The target was a DUF1428 domain-containing protein from Marinovum sp.

Target sequence: MYIEGLVIPVKKDRLEDYRIWAERLAQVFLDHGATRVVESVGHGLEQGKLTSFPRAVMLEDDEVAVFSWMEFPDKETRDTGMTAAFEDPRMGNTDDMPMDGKRIIFGGFETLVDRS

Starting nanobody (both chains numbered sequentially): EVQLVESGGGLVEAGGSLRLSCVASGLTLGRFNVAWFRQVPGQEREFVSHISGLDGDTYYADSVKGRFTISRDNAKNAMYLQMNELKPDDTAVYYCAATNPFVNNIEDPSEYLFWGQGTQVTVSS

Predicted complex (target, then binder):
Amino acid sequence: MYIEGLVIPVKKDRLEDYRIWAERLAQVFLDHGATRVVESVGHGLEQGKLTSFPRAVMLEDDEVAVFSWMEFPDKETRDTGMTAAFEDPRMGNTDDMPMDGKRIIFGGFETLVDRS
Amino acid sequence: EVQLVESGGGLVEAGGSLRLSCVASGLTLGRFNVAWFRQVPGQEREFVSHISGLDGDTYYADSVKGRFTISRDNAKNAMYLQMNELKPDDTAVYYCAATNPFVNNIEDPSEYLFWGQGTQVTVSS
Repeated sequence: MYIEGLVIPVKKDRLEDYRIWAERLAQVFLDHGATRVVESVGHGLEQGKLTSFPRAVMLEDDEVAVFSWMEFPDKETRDTGMTAAFEDPRMGNTDDMPMDGKRIIFGGFETLVDRS
Repeated sequence: EVQLVESGGGLVEAGGSLRLSCVASGLTLGRFNVAWFRQVPGQEREFVSHISGLDGDTYYADSVKGRFTISRDNAKNAMYLQMNELKPDDTAVYYCAATNPFVNNIEDPSEYLFWGQGTQVTVSS
């Protein structure tokens, strides 16, 4: 199993716009090889002294951090699936994104432990 | 089928300018990481410039900063490289390349899935 993980700063007054956008994108990724998509809003996140979820994305006072991930069977499916998803008309364009793309952090992760 | 087609190469004197174009079909460039690479025969492909598919930010190799400008026209599904103050060391085949926007290692040619055939740029001294 391969994970694409993200932390996204979202303006509090744009959170419903984000939810609608994220539901649409989740279906696009699921149609293109993702096996699960999860979007979670931060709750009580500590600022920390050195590092933290808020610090990782330079979170502003009027924002929440969204912790998101997509599960794929393997890296190859993630690579081909992501390409196909970004060609899907339902993806829209960057002008439609309800958040600041410059502060998103993301990356691919190989699963180390998988227990249900 | 995805195709990337470069044009605008040619012969130019040192200090001159050229504008390269890359037109895509089968791929919506505005949703992808898009880049220019260049190659001199017998050498590895060298990163030149990049536009992020996520935020539209641009990045440049140190050797071209301040002289080259990358841009994108989504209505024409095209990417451009404006090359000013050209030097003999800029002589190479220039390639347009694209990959999904969740690729972080933007300077590594092995991360790019789609490539053009290249256009020759020759700078005479």

All structures and all gains, losses and ties in binding described here were computed rather than measured.

## Candidate 1: G30A + R31S

For G30A + R31S, predicted affinity fell relative to the starting design, which remained the template. In the binder's CDR1, Gly30 had made no steady contact, whereas Arg31 had hydrogen-bonded to the backbone of target Phe86, Asp88 and Gly92. Serine may have been too short to substitute, but the variant could not be placed reliably, and neither replacement was tested alone.

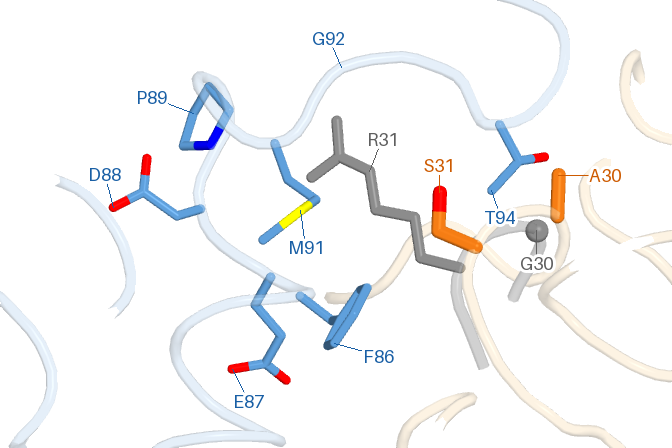
G30A + R31S near target Phe86, Asp88 and Gly92, with old side chains gray, new ones orange and target residues blue. Throughout, dashed lines are the polar contacts of just the one model drawn; the text follows the consensus of the predictions, so the two can differ.

## Candidate 2: R31N + F102W

R31N + F102W was expected to bind about as tightly as the template, which was retained. Asn31 kept only the hydrogen bond to target Phe86. In CDR3, Trp102 still lay against target Met82, Phe86 and Phe106 but lost Leu6 and Met70, so the larger ring brought no additional partners.

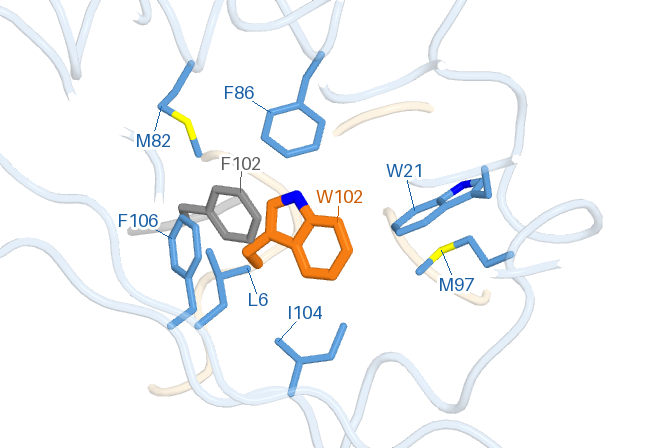
F102W beside target Leu6, Met82, Phe86 and Phe106.

## Candidate 3: D57Q + N104I

The predicted effect of D57Q + N104I was weaker binding, and the pair was discarded. Asp57 in CDR2 had formed a salt bridge with target Lys102, and Asn104 in CDR3 had hydrogen-bonded to the backbone of target Phe106. Glutamine lacks the charge and isoleucine the polar side chain, so either could have been responsible; no dependable complex emerged.

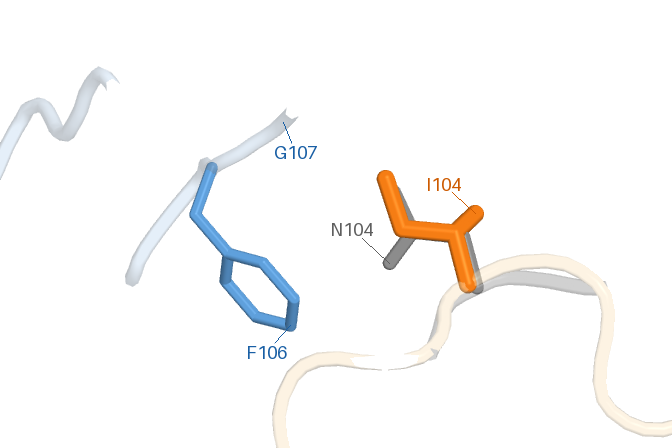
N104I beside target Phe106 and Gly107.

## Candidate 4: F102L

Tighter binding was computed for F102L, and it became the template. Leu102 kept the hydrophobic contacts with target Met82, Phe86 and Phe106 while giving up Leu6 and Met70. Lost contacts do not explain a gain, though a smaller, nonaromatic side chain may have fitted more comfortably between the target's helix and sheet.

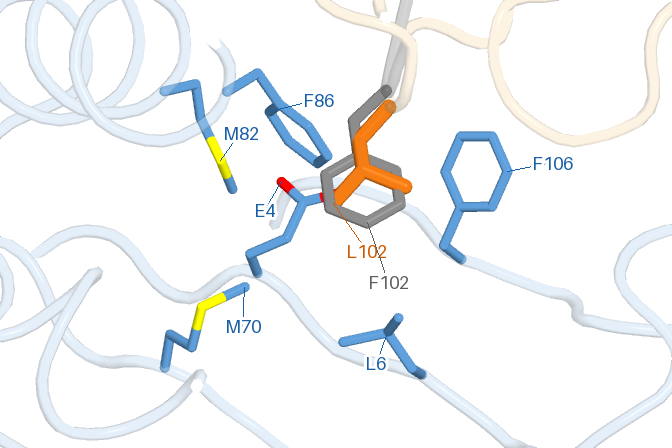
F102L among target Leu6, Met70, Met82, Phe86 and Phe106.

## Candidate 5: R31K + G53W

R31K + G53W was predicted to be a better binder than the template and succeeded it. Lys31 gave up arginine's backbone hydrogen bonds and only grazed the target. In CDR2, Gly53 had scarcely reached target Thr94, whereas Trp53 rested against both Thr94 and Phe86.

Binder Leu54 shifted from target Phe106 to Thr94, Gly101 and Lys102, while binder Leu27 lost target Glu87 and binder Leu102 lost Phe86. The new CDR2 packing plausibly outweighed these losses, although neither replacement was isolated.

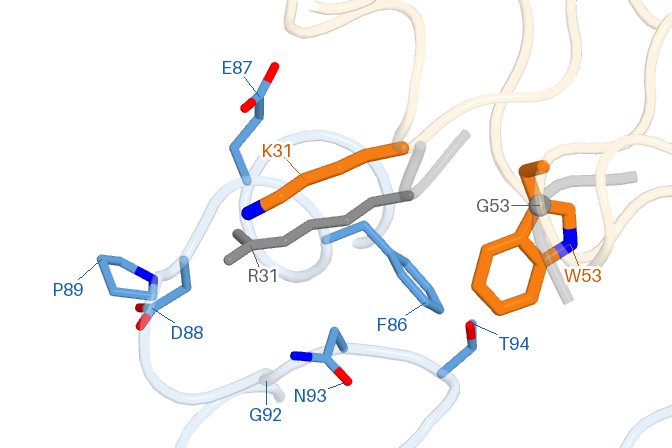
R31K + G53W near target Phe86, Glu87, Asp88 and Thr94.

## Candidate 6: P101N + F114W

For P101N + F114W, predicted affinity fell sharply, and the template stood. These CDR3 positions had gripped one target helix, Pro101 at Phe86 and Phe114 at Thr83. Asparagine may have loosened the loop, or tryptophan crowded the helix, but the variant's position was too uncertain to tell.

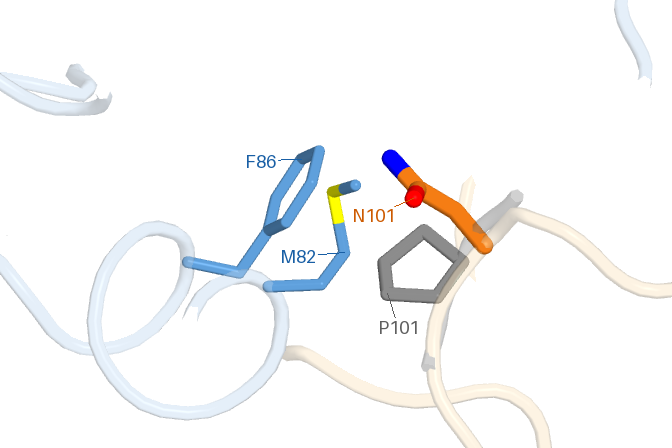
P101N, laid onto the template's pose, beside target Met82 and Phe86.

## Candidate 7: F32Y

One would expect F32Y to bind far more weakly than the template, so Phe32 stayed. This CDR1 ring had nestled against target Thr83, Phe86 and Glu87. The variant yielded no trustworthy arrangement, but it differed only by a hydroxyl, suggesting that the site lacked room or a partner for that polar group.

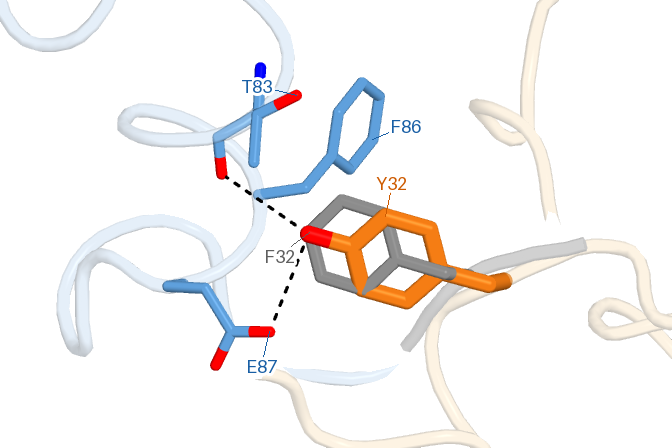
F32Y against target Thr83, Phe86 and Glu87.

## Candidate 8: K31R + L54N

The predicted effect of K31R + L54N was much weaker binding, and it was set aside. Lys31 had only brushed the target, while Leu54 had contacted target Thr94, Met97, Gly101 and Lys102. The new contacts could not be modelled reliably. Because arginine had been tolerated at position 31 before, suspicion fell on the loss of leucine.

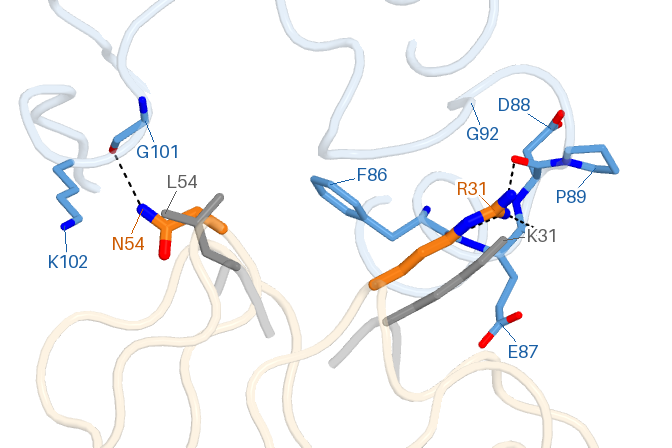
K31R + L54N near target Phe86, Glu87, Gly101 and Lys102.

## Candidate 9: P101G

Far weaker binding was computed for P101G, so Pro101 was kept. Proline had pressed against target Phe86, whereas glycine made only glancing contact with Phe86 and Phe106. Proline probably supplied both a nonpolar surface and a rigid backbone, which neither glycine nor the earlier asparagine could match.

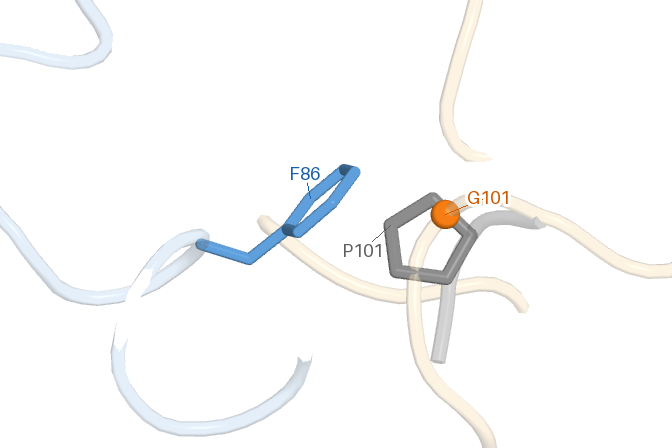
P101G beside target Phe86.

## Candidate 10: L54N

L54N alone was predicted to be a much worse binder than the template and was dropped. Of leucine's partners, Asn54 retained only a faint contact with target Thr94. Neighboring Trp53 also lost target Phe86, although binder Leu102 regained it. Leucine's hydrophobic bulk apparently seated CDR2, and its removal could by itself account for candidate 8.

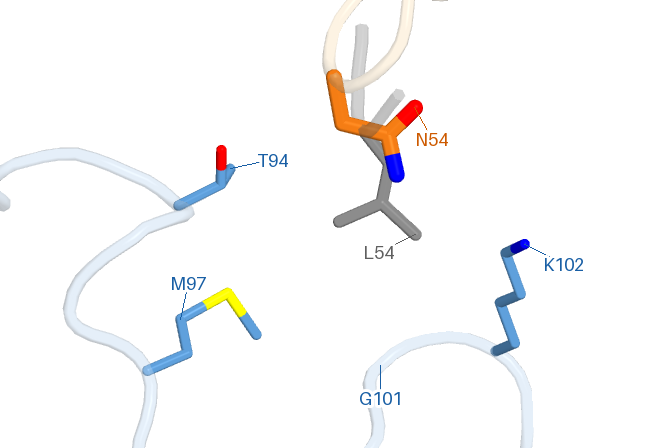
L54N near target Thr94, Met97, Gly101 and Lys102.

## Candidate 11: T28I + D57G

For T28I + D57G, predicted affinity dropped steeply, leaving the template unchanged. Thr28 in CDR1 had hydrogen-bonded to target Glu87 through both backbone and side chain, and Asp57 had paired with target Lys102. The replacements removed a hydroxyl and a charge, and either loss might have mattered; no convincing complex was obtained.

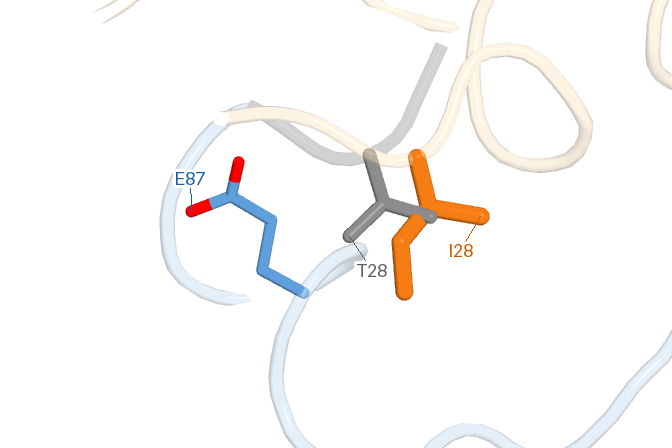
T28I beside target Glu87.

## Candidate 12: N100V + D108K

One would expect N100V + D108K to bind more tightly, and it became the template. In CDR3, Asn100 had contacted target Met82, while Val100 reached Thr83 as well. Position 108 made no lasting contact as either aspartate or lysine. A small nonpolar group against the helix was the more evident explanation, but the charge reversal could have contributed indirectly.

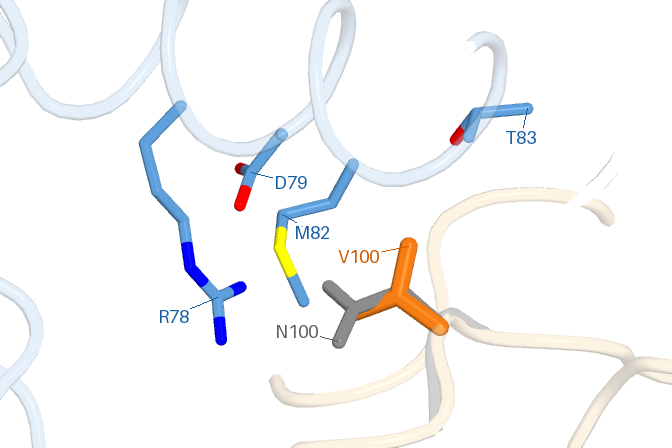
N100V near target Arg78, Asp79, Met82 and Thr83.

## Candidate 13: K31M + V103N

The predicted effect of K31M + V103N was much weaker binding, and neither was adopted. Met31 exchanged lysine's light contact with target Phe86 and Glu87 for packing against Asn93. In CDR3, Asn103 skimmed target Phe106 as valine had. Binder Leu102 gained target Leu6, and binder Leu54 lost target Lys102. These modest changes did not readily explain so large a decline.

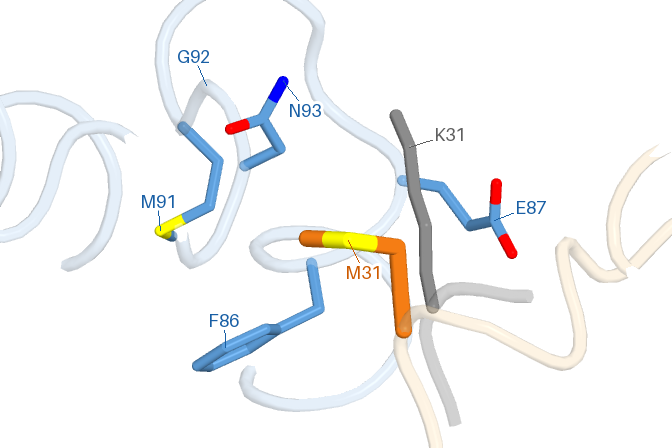
K31M near target Phe86, Glu87 and Asn93.

## Candidate 14: K31Y

Far weaker binding was computed for K31Y, so Lys31 stayed. Tyr31 lay more fully against target Phe86 than lysine had, but binder Leu102 lost a backbone hydrogen bond that the template made to target Arg78. The ring may have nudged the binder out of position, so that a local gain cost a distant contact.

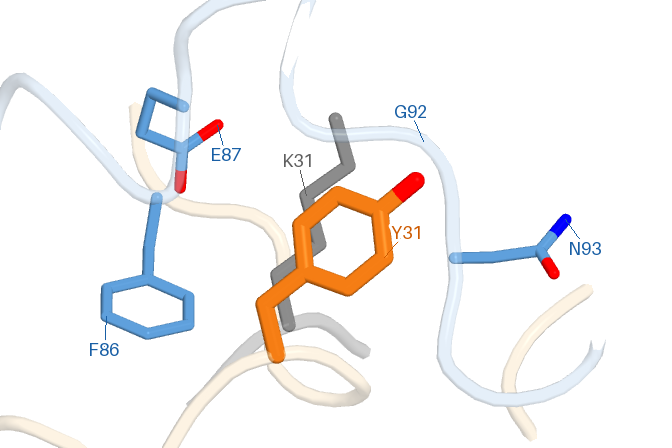
K31Y near target Phe86 and Glu87.

## Candidate 15: D55Y + V103W

D55Y + V103W was predicted to be a much worse binder than the template and was rejected. In CDR2, Tyr55 traded aspartate's salt bridge with target Lys102 for packing against Gly101 and Lys102 and a hydrogen bond to the Gly101 backbone. Trp103 made fuller contact with target Phe106.

However, binder Leu54 lost its backbone hydrogen bond to target Thr94, and binder Leu102 lost target Glu4 and Arg78. The added bulk, the missing charge or both may have unsettled the neighboring residues.

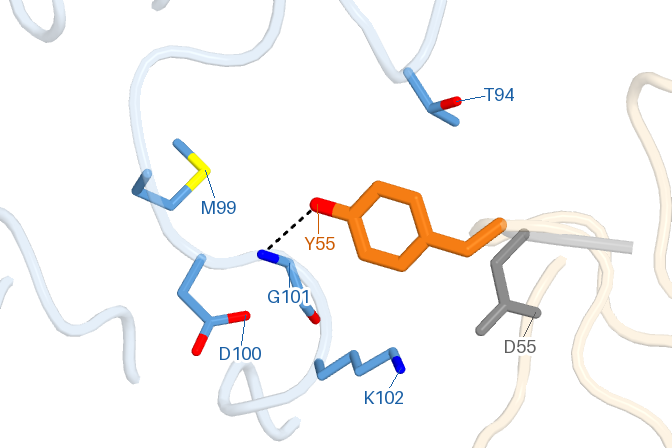
D55Y near target Thr94, Gly101 and Lys102.

## The resulting design

Candidate 12 was the best overall, carrying R31K + G53W + N100V + F102L + D108K. It was predicted to bind far better than the starting nanobody, with a confidently modelled interface.

Final sequence: EVQLVESGGGLVEAGGSLRLSCVASGLTLGKFNVAWFRQVPGQEREFVSHISWLDGDTYYADSVKGRFTISRDNAKNAMYLQMNELKPDDTAVYYCAATVPLVNNIEKPSEYLFWGQGTQVTVSS

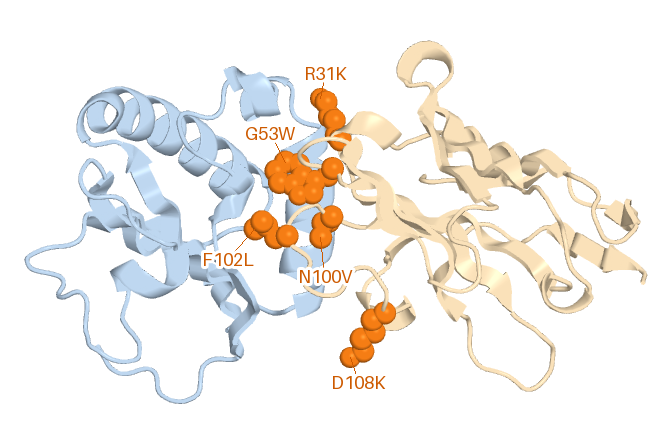
The final complex, with the target pale blue, the binder pale orange and side chains that differ from the start shown as orange spheres.

## What the target wanted from a binder

The predictions favored closely fitted nonpolar side chains along the target helix bearing Met82, Thr83 and Phe86, supplied by binder Phe32, Val100, Pro101 and Phe114. Leucine was preferred to phenylalanine at binder position 102, between that helix and target Phe106. In CDR2, Trp53 bridged target Phe86 and Thr94, while hydrophobic Leu54 covered the patch around Thr94 and Met97.

The best model also retained polar partners: binder Thr28 for target Glu87, acidic Asp55 and Asp57 for target Lys102, and Asn104 for the backbone of target Phe106. Every candidate that removed one fared worse, though always alongside a second replacement.

The clearest things to avoid were a hydroxyl on binder Phe32, asparagine in place of Leu54, glycine in place of Pro101 and tyrosine in place of Lys31. Added bulk was favored only when the overall fit suited it, and new local contacts alone did not ensure tighter predicted binding.